# Editing an antibody Fv against a RloB family protein

The target is a RloB family protein from Acidaminococcus intestini: MTGRNGDEVYVLLDADSEQYKKEQIKEAISIGKNKNVNVIISNPCFELWFLLHFEYTTKYFSSNRELIKELKRYIKNYEKNLDVFTMLEDKQMDALKNAKKLHSVHAETRKQLGYVQNPETDIDILVDKLKS

The starting heavy (HC) and light (LC) chains, each numbered sequentially: VH: EVQLQESGPSLVKPSQTLSLTCSVTGDSIDNEKRSWIRKFPGNKLEYMGYIFYDDRYYYHPSLKSRISITRDTSKNQYYLQLNSVTTEDTATYYCASYRSDVWGAGTTVTVSS VL: DIVLTQSPATLSVTPGDSVSLSCRASQSVYQFLHWYQQKSHESPRLLIKYADNSESGIPSRFSGSGSGTDFTLSINSVETEDFGMYFCQQSKSRSYTFGGGTKLEIK

All structures and outcomes here come from computation, not experiment.

## HC D to Q at position 54, LC Y to L at position 30

HC D54 forms a salt bridge with target K97, and LC Y30 rests against target M87. What happens without that charge and ring?

The mutant ranks far worse, so the start remains the working design. No reliable complex emerges, and either loss could be responsible.

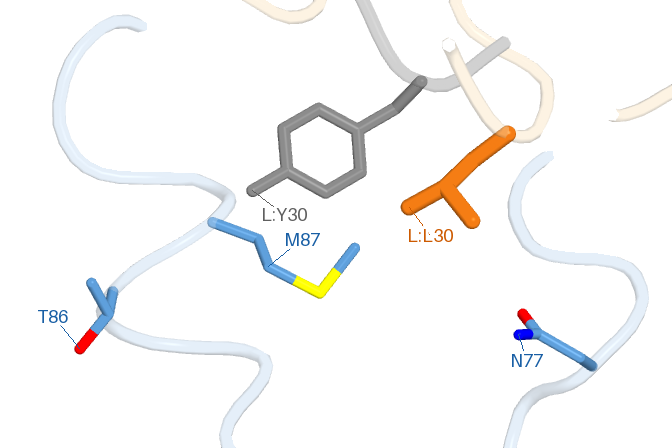
LC Y to L at position 30 (old gray, new orange), with target T86 and M87 (blue). Only one of the repeated predictions is pictured each time, with dashes for its possible hydrogen bonds; the text follows the consensus of the predictions, so the two can differ.

## HC Y to H at position 53

HC Y53 lies against target K97. How does a smaller, more polar ring fare?

It comes out ahead in the prediction and is kept. Histidine still meets K97, while LC Q31 gains a hydrogen bond to target Y74's backbone and HC R56 leaves target M93. The benefit may come from a shift in overall fit.

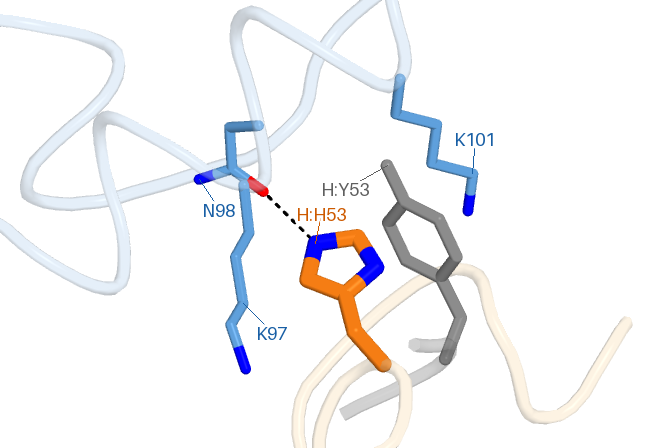
HC Y to H at position 53, with target K97, N98 and K101.

## HC D to P at position 30, LC K to D at position 92

HC D30 grazes target K101, and LC K92 pairs with target D90. What do proline and a reversed charge do?

They underperform badly in silico, give no dependable pose and are dropped. Aspartate probably repels D90, though proline could also distort its loop.

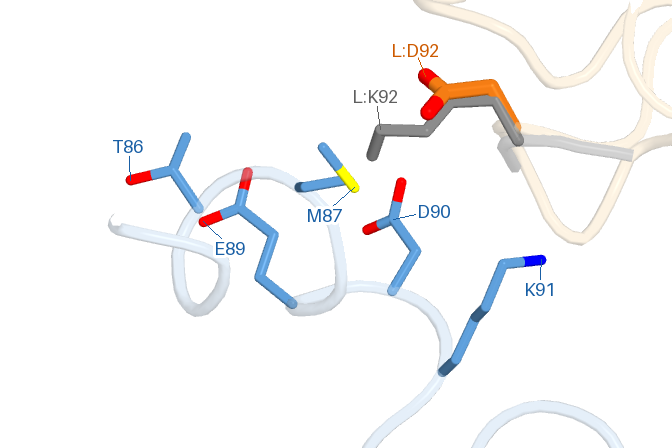
LC K to D at position 92, with target E89 and D90.

## LC Y to W at position 50, D to E at position 52

LC Y50 contacts target F54 and Y74, and LC D52 forms a salt bridge with target K76. How do larger relatives compare?

They rank far worse, cannot be placed confidently and are discarded. Since the chemistry is similar, added size may be the problem.

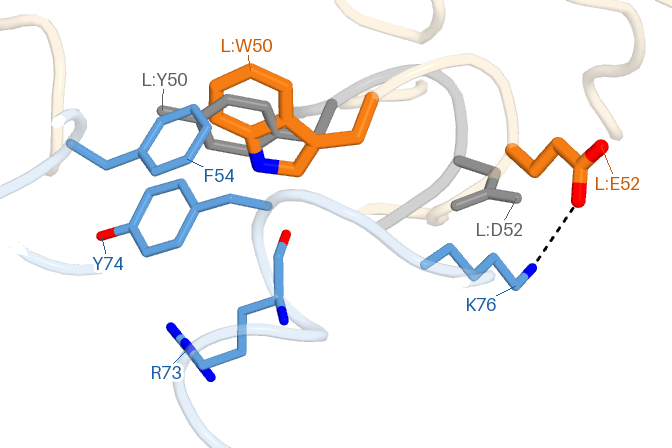
LC Y to W at position 50 and D to E at position 52, with target F54, Y74 and K76.

## HC R to Y at position 56, LC S to G at position 93

HC R56 has no stable contact, and LC S93 only brushes target D90. What follows from replacing them?

The mutant outperforms the working design in silico and replaces it. HC Y56 packs against target M93 and K97 and hydrogen-bonds to target D94, while glycine stays peripheral. Tyrosine seems the likelier contributor, though it is not isolated.

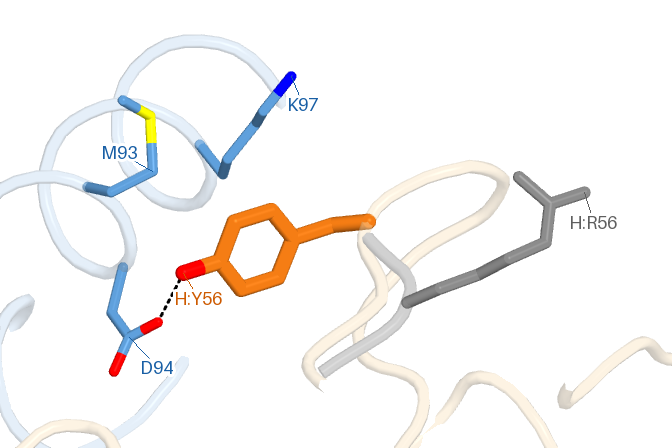
HC R to Y at position 56, with target M93, D94 and K97.

## HC K to Y at position 33, Y to D at position 56; LC Y to D at position 30, D to F at position 52

HC K33 and LC D52 pair with target D94 and K76, respectively. HC Y56 meets target M93, D94 and K97, and LC Y30 meets target M87. What if charges become rings, and rings charges?

The mutant falls far behind in the prediction and is set aside, with no credible pose. Losing salt bridges and aromatic packing together plausibly explains this.

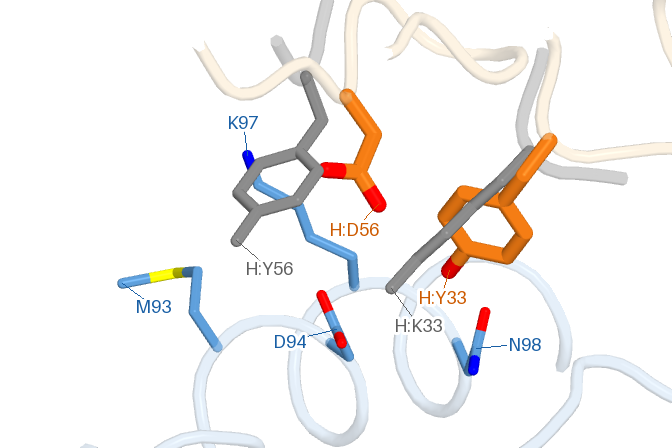
HC K to Y at position 33 and Y to D at position 56, with target D94 and K97.

## HC N to D at position 31, F to Y at position 52, H to L at position 53, R to H at position 99

HC N31 lacks a steady partner, HC F52 touches target N98, HC H53 meets target K97, N98 and K101, and HC R99 touches target E55. How does this combination rank?

It ranks better and is carried forward. HC Y52 hydrogen-bonds to N98 and K101, HC L53 lies against K97, and HC D31 and H99 make only glancing contacts. The new hydroxyl may matter most, but the edits share the credit.

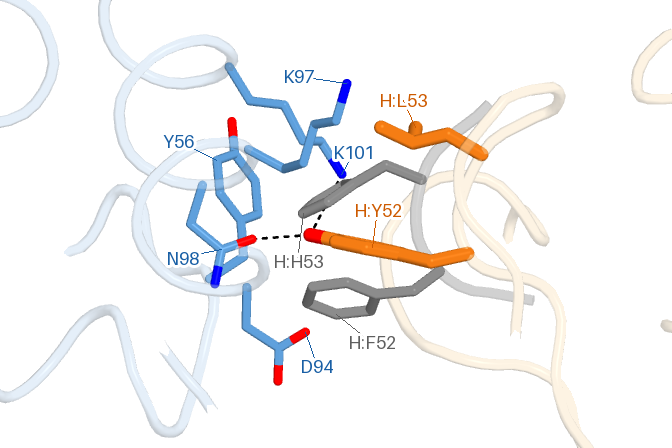
HC F to Y at position 52 and H to L at position 53, with target K97, N98 and K101.

## HC Y to S at position 52

HC Y52 leans on target N98 and hydrogen-bonds to it and target K101. How does a hydroxyl without the ring perform?

The edit is predicted to be very harmful and is rejected. Serine merely skims target K97, and neighboring polar contacts disappear. The ring probably supplies both packing and reach.

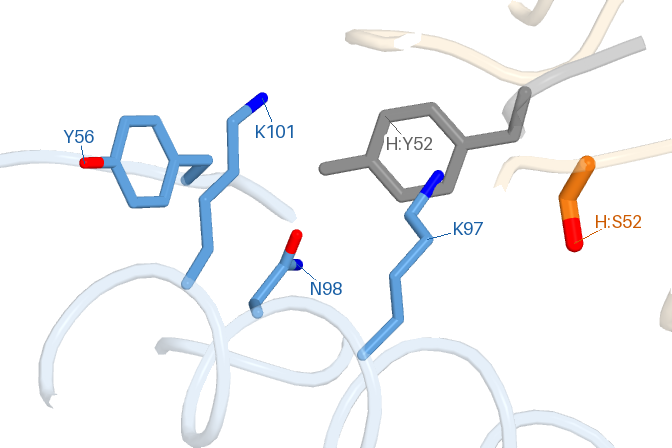
HC Y to S at position 52, with target K97, N98 and K101.

## LC F to K at position 32

LC F32 sits among target F54, M87 and K91. What does lysine do here?

It ranks far worse, without a trustworthy pose, so phenylalanine stays. A positive charge probably suits neither the hydrophobic patch nor nearby K91.

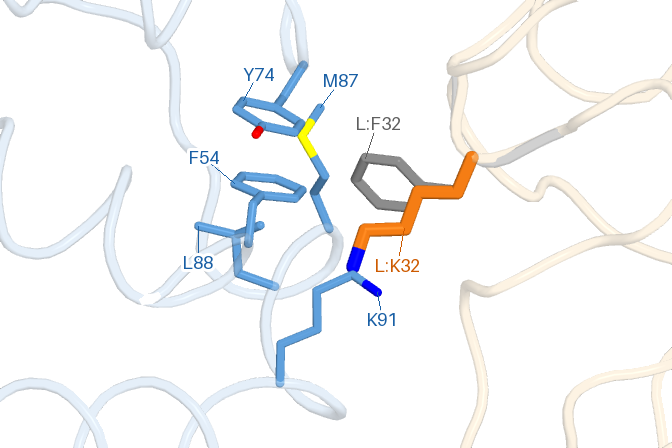
LC F to K at position 32, with target F54, M87 and K91.

## HC D to V at position 31, Y to E at position 52; LC Y to R at position 30, G to R at position 93

HC Y52 engages target N98 and K101, and LC Y30 covers target M87. HC D31 and LC G93 graze target K101 and D90, respectively. What comes of redistributing charge?

The mutant underperforms severely in silico and is dropped. Its placement is uncertain, but the lost tyrosines are reasonable suspects.

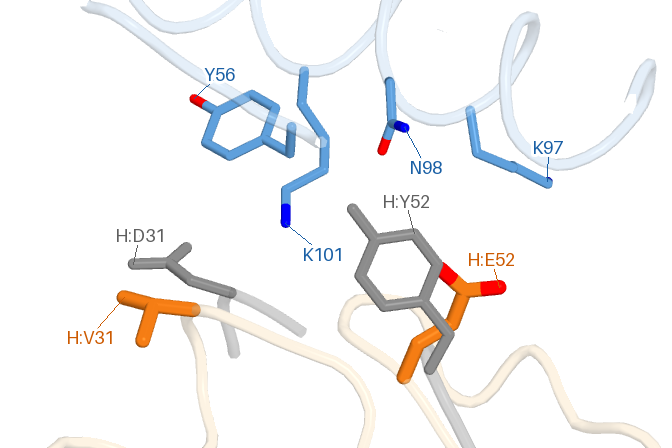
HC D to V at position 31 and Y to E at position 52, with target N98 and K101.

## HC Y to F at position 56

HC Y56 lies across target M93, D94 and K97, hydrogen-bonding to D94. Does its hydroxyl matter?

Removing it is predicted to be harmless but no gain, so tyrosine stays. Phenylalanine keeps the packing without the hydrogen bonds, suggesting the ring does most of the work.

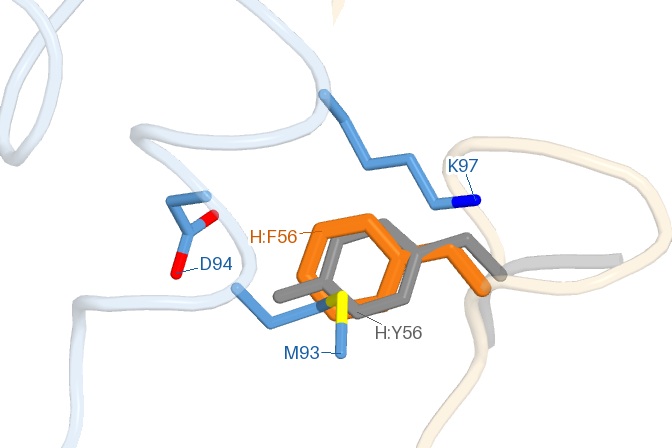
HC Y to F at position 56, with target M93, D94 and K97.

## HC Y to Q at position 98, S to L at position 100

Neither HC Y98 nor HC S100 steadily touches the target. Does replacing them change anything?

The pair is predicted to be helpful and joins the working design. Glutamine brushes target F54 and E55, and leucine finds no lasting partner. HC H99 settles against target Y74, while some contacts elsewhere lapse. These changes do not clearly explain the gain.

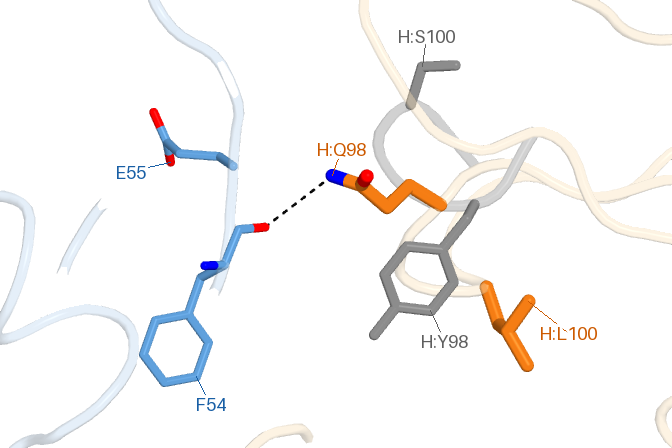
HC Y to Q at position 98 and S to L at position 100, with target F54 and E55.

## HC Y to F at position 52, Q to N at position 98

HC Y52 hydrogen-bonds to target N98, and HC Q98 skims target F54 and E55. What does trimming both do?

The mutant comes out behind in the prediction and is not kept. Phenylalanine contacts target K97 instead of N98, and asparagine grazes F54. The missing hydrogen bond is a likely cause.

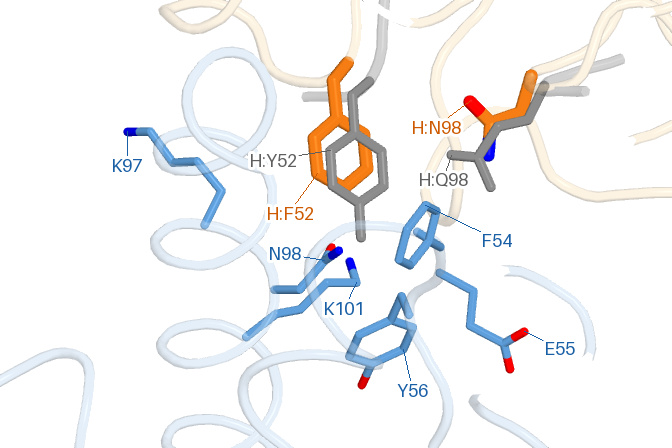
HC Y to F at position 52 and Q to N at position 98, with target F54, K97 and N98.

## LC G to H at position 93

LC G93 scarcely reaches target D90. How does adding a side chain fare?

The ranking is about level, and glycine stays. Histidine also just brushes D90, suggesting a position on the interface's edge.

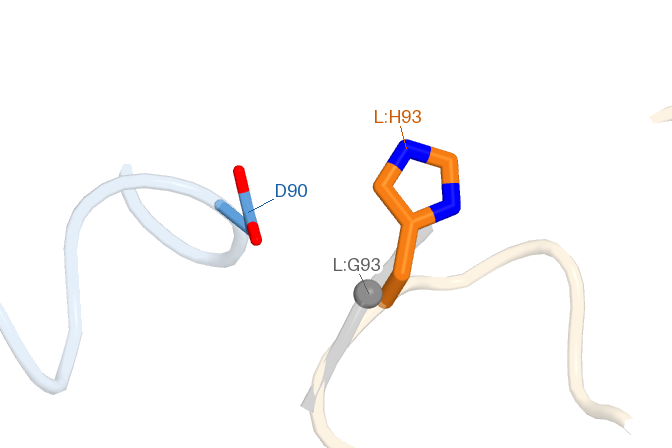
LC G to H at position 93, with target D90.

## HC Y to T at position 56, LC Y to N at position 30

HC Y56 spans target M93, D94 and K97, and LC Y30 touches target M87. How do small polar residues compare?

They rank far worse and are discarded. Asparagine still meets M87, but threonine holds only K97, and HC Y52 loses its packing against target N98. The ring at HC position 56 again seems important, although either edit could contribute.

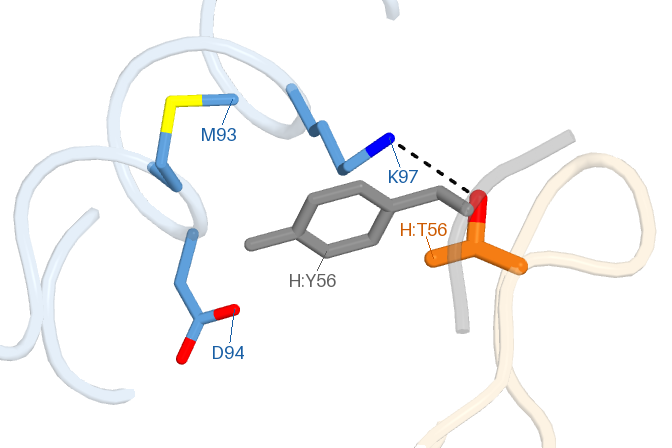
HC Y to T at position 56, with target M93, D94 and K97.

## HC Y to S at position 52, Y to V at position 56; LC Y to F at position 50, S to T at position 91

HC Y52 and Y56 cover target M93, D94, K97 and N98. LC Y50 meets target Y74, and LC S91's backbone hydrogen-bonds to target K91. What is the joint effect?

The mutant lands far behind in the prediction and is rejected. The LC contacts survive, with phenylalanine adding target F54, but both new HC residues only graze K97. That points toward the lost HC rings.

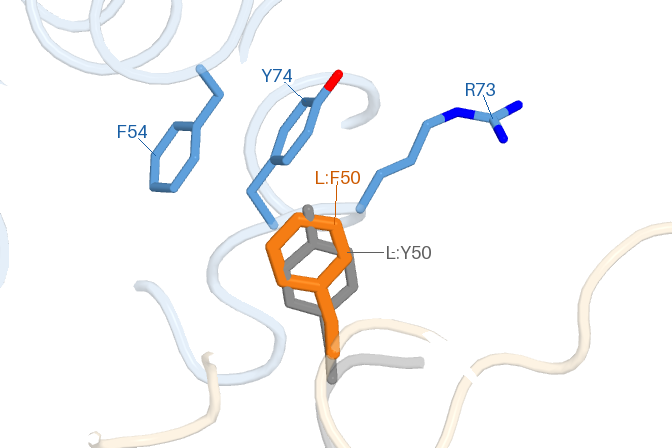
LC Y to F at position 50, with target F54 and Y74.

## HC Y to F at position 52, Q to D at position 98, H to R at position 99; LC G to S at position 93

HC Y52 bonds to target N98, and HC H99 contacts target Y74. HC Q98 brushes target F54 and E55, as LC G93 does target D90. Where does this mutant rank?

It ranks far worse, leaving the working design unchanged. Phenylalanine shifts to target K97, aspartate and arginine find no steady partners, and HC Y56 loses its hydrogen bonds to target D94. Several losses probably add up.

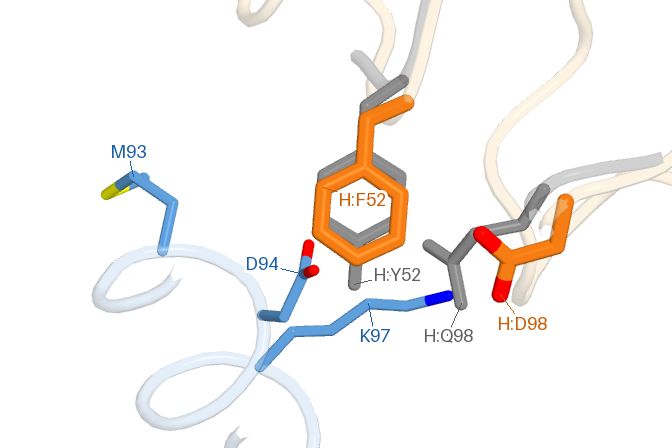
HC Y to F at position 52 and Q to D at position 98, with target M93, D94 and K97.

## What this target wants

The best design, the working design since the edits at HC positions 98 and 100, ranks far better than the start and has a confidently predicted interface: VH: EVQLQESGPSLVKPSQTLSLTCSVTGDSIDDEKRSWIRKFPGNKLEYMGYIYLDDYYYYHPSLKSRISITRDTSKNQYYLQLNSVTTEDTATYYCASQHLDVWGAGTTVTVSS VL: DIVLTQSPATLSVTPGDSVSLSCRASQSVYQFLHWYQQKSHESPRLLIKYADNSESGIPSRFSGSGSGTDFTLSINSVETEDFGMYFCQQSKGRSYTFGGGTKLEIK

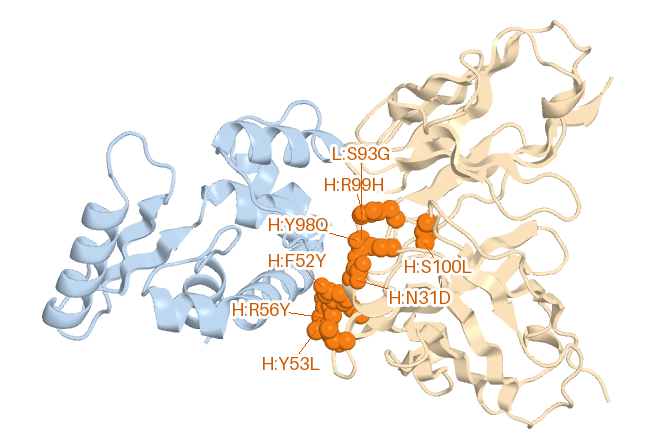
The final complex, with the target pale blue, the binder pale orange and changed side chains as orange spheres.

The predictions favor aromatic rings against the target helix spanning M93 to K101: tyrosine at HC position 52, whose hydroxyl reaches target N98, and tyrosine or phenylalanine at HC position 56, with HC L53 alongside on target K97. They also favor LC F32 against target F54, M87 and K91, supported by LC Y30 on target M87 and by LC Y50 and HC H99 on target Y74.

The favored design keeps complementary charges, pairing HC K33 with target D94, LC D52 with target K76, and LC K92 with target D90. The predictions argue against serine at HC position 52 and lysine at LC position 32. Judging only from combined edits, they also disfavor breaking those salt bridges, removing the ring at HC position 56, or enlarging LC positions 50 and 52 together.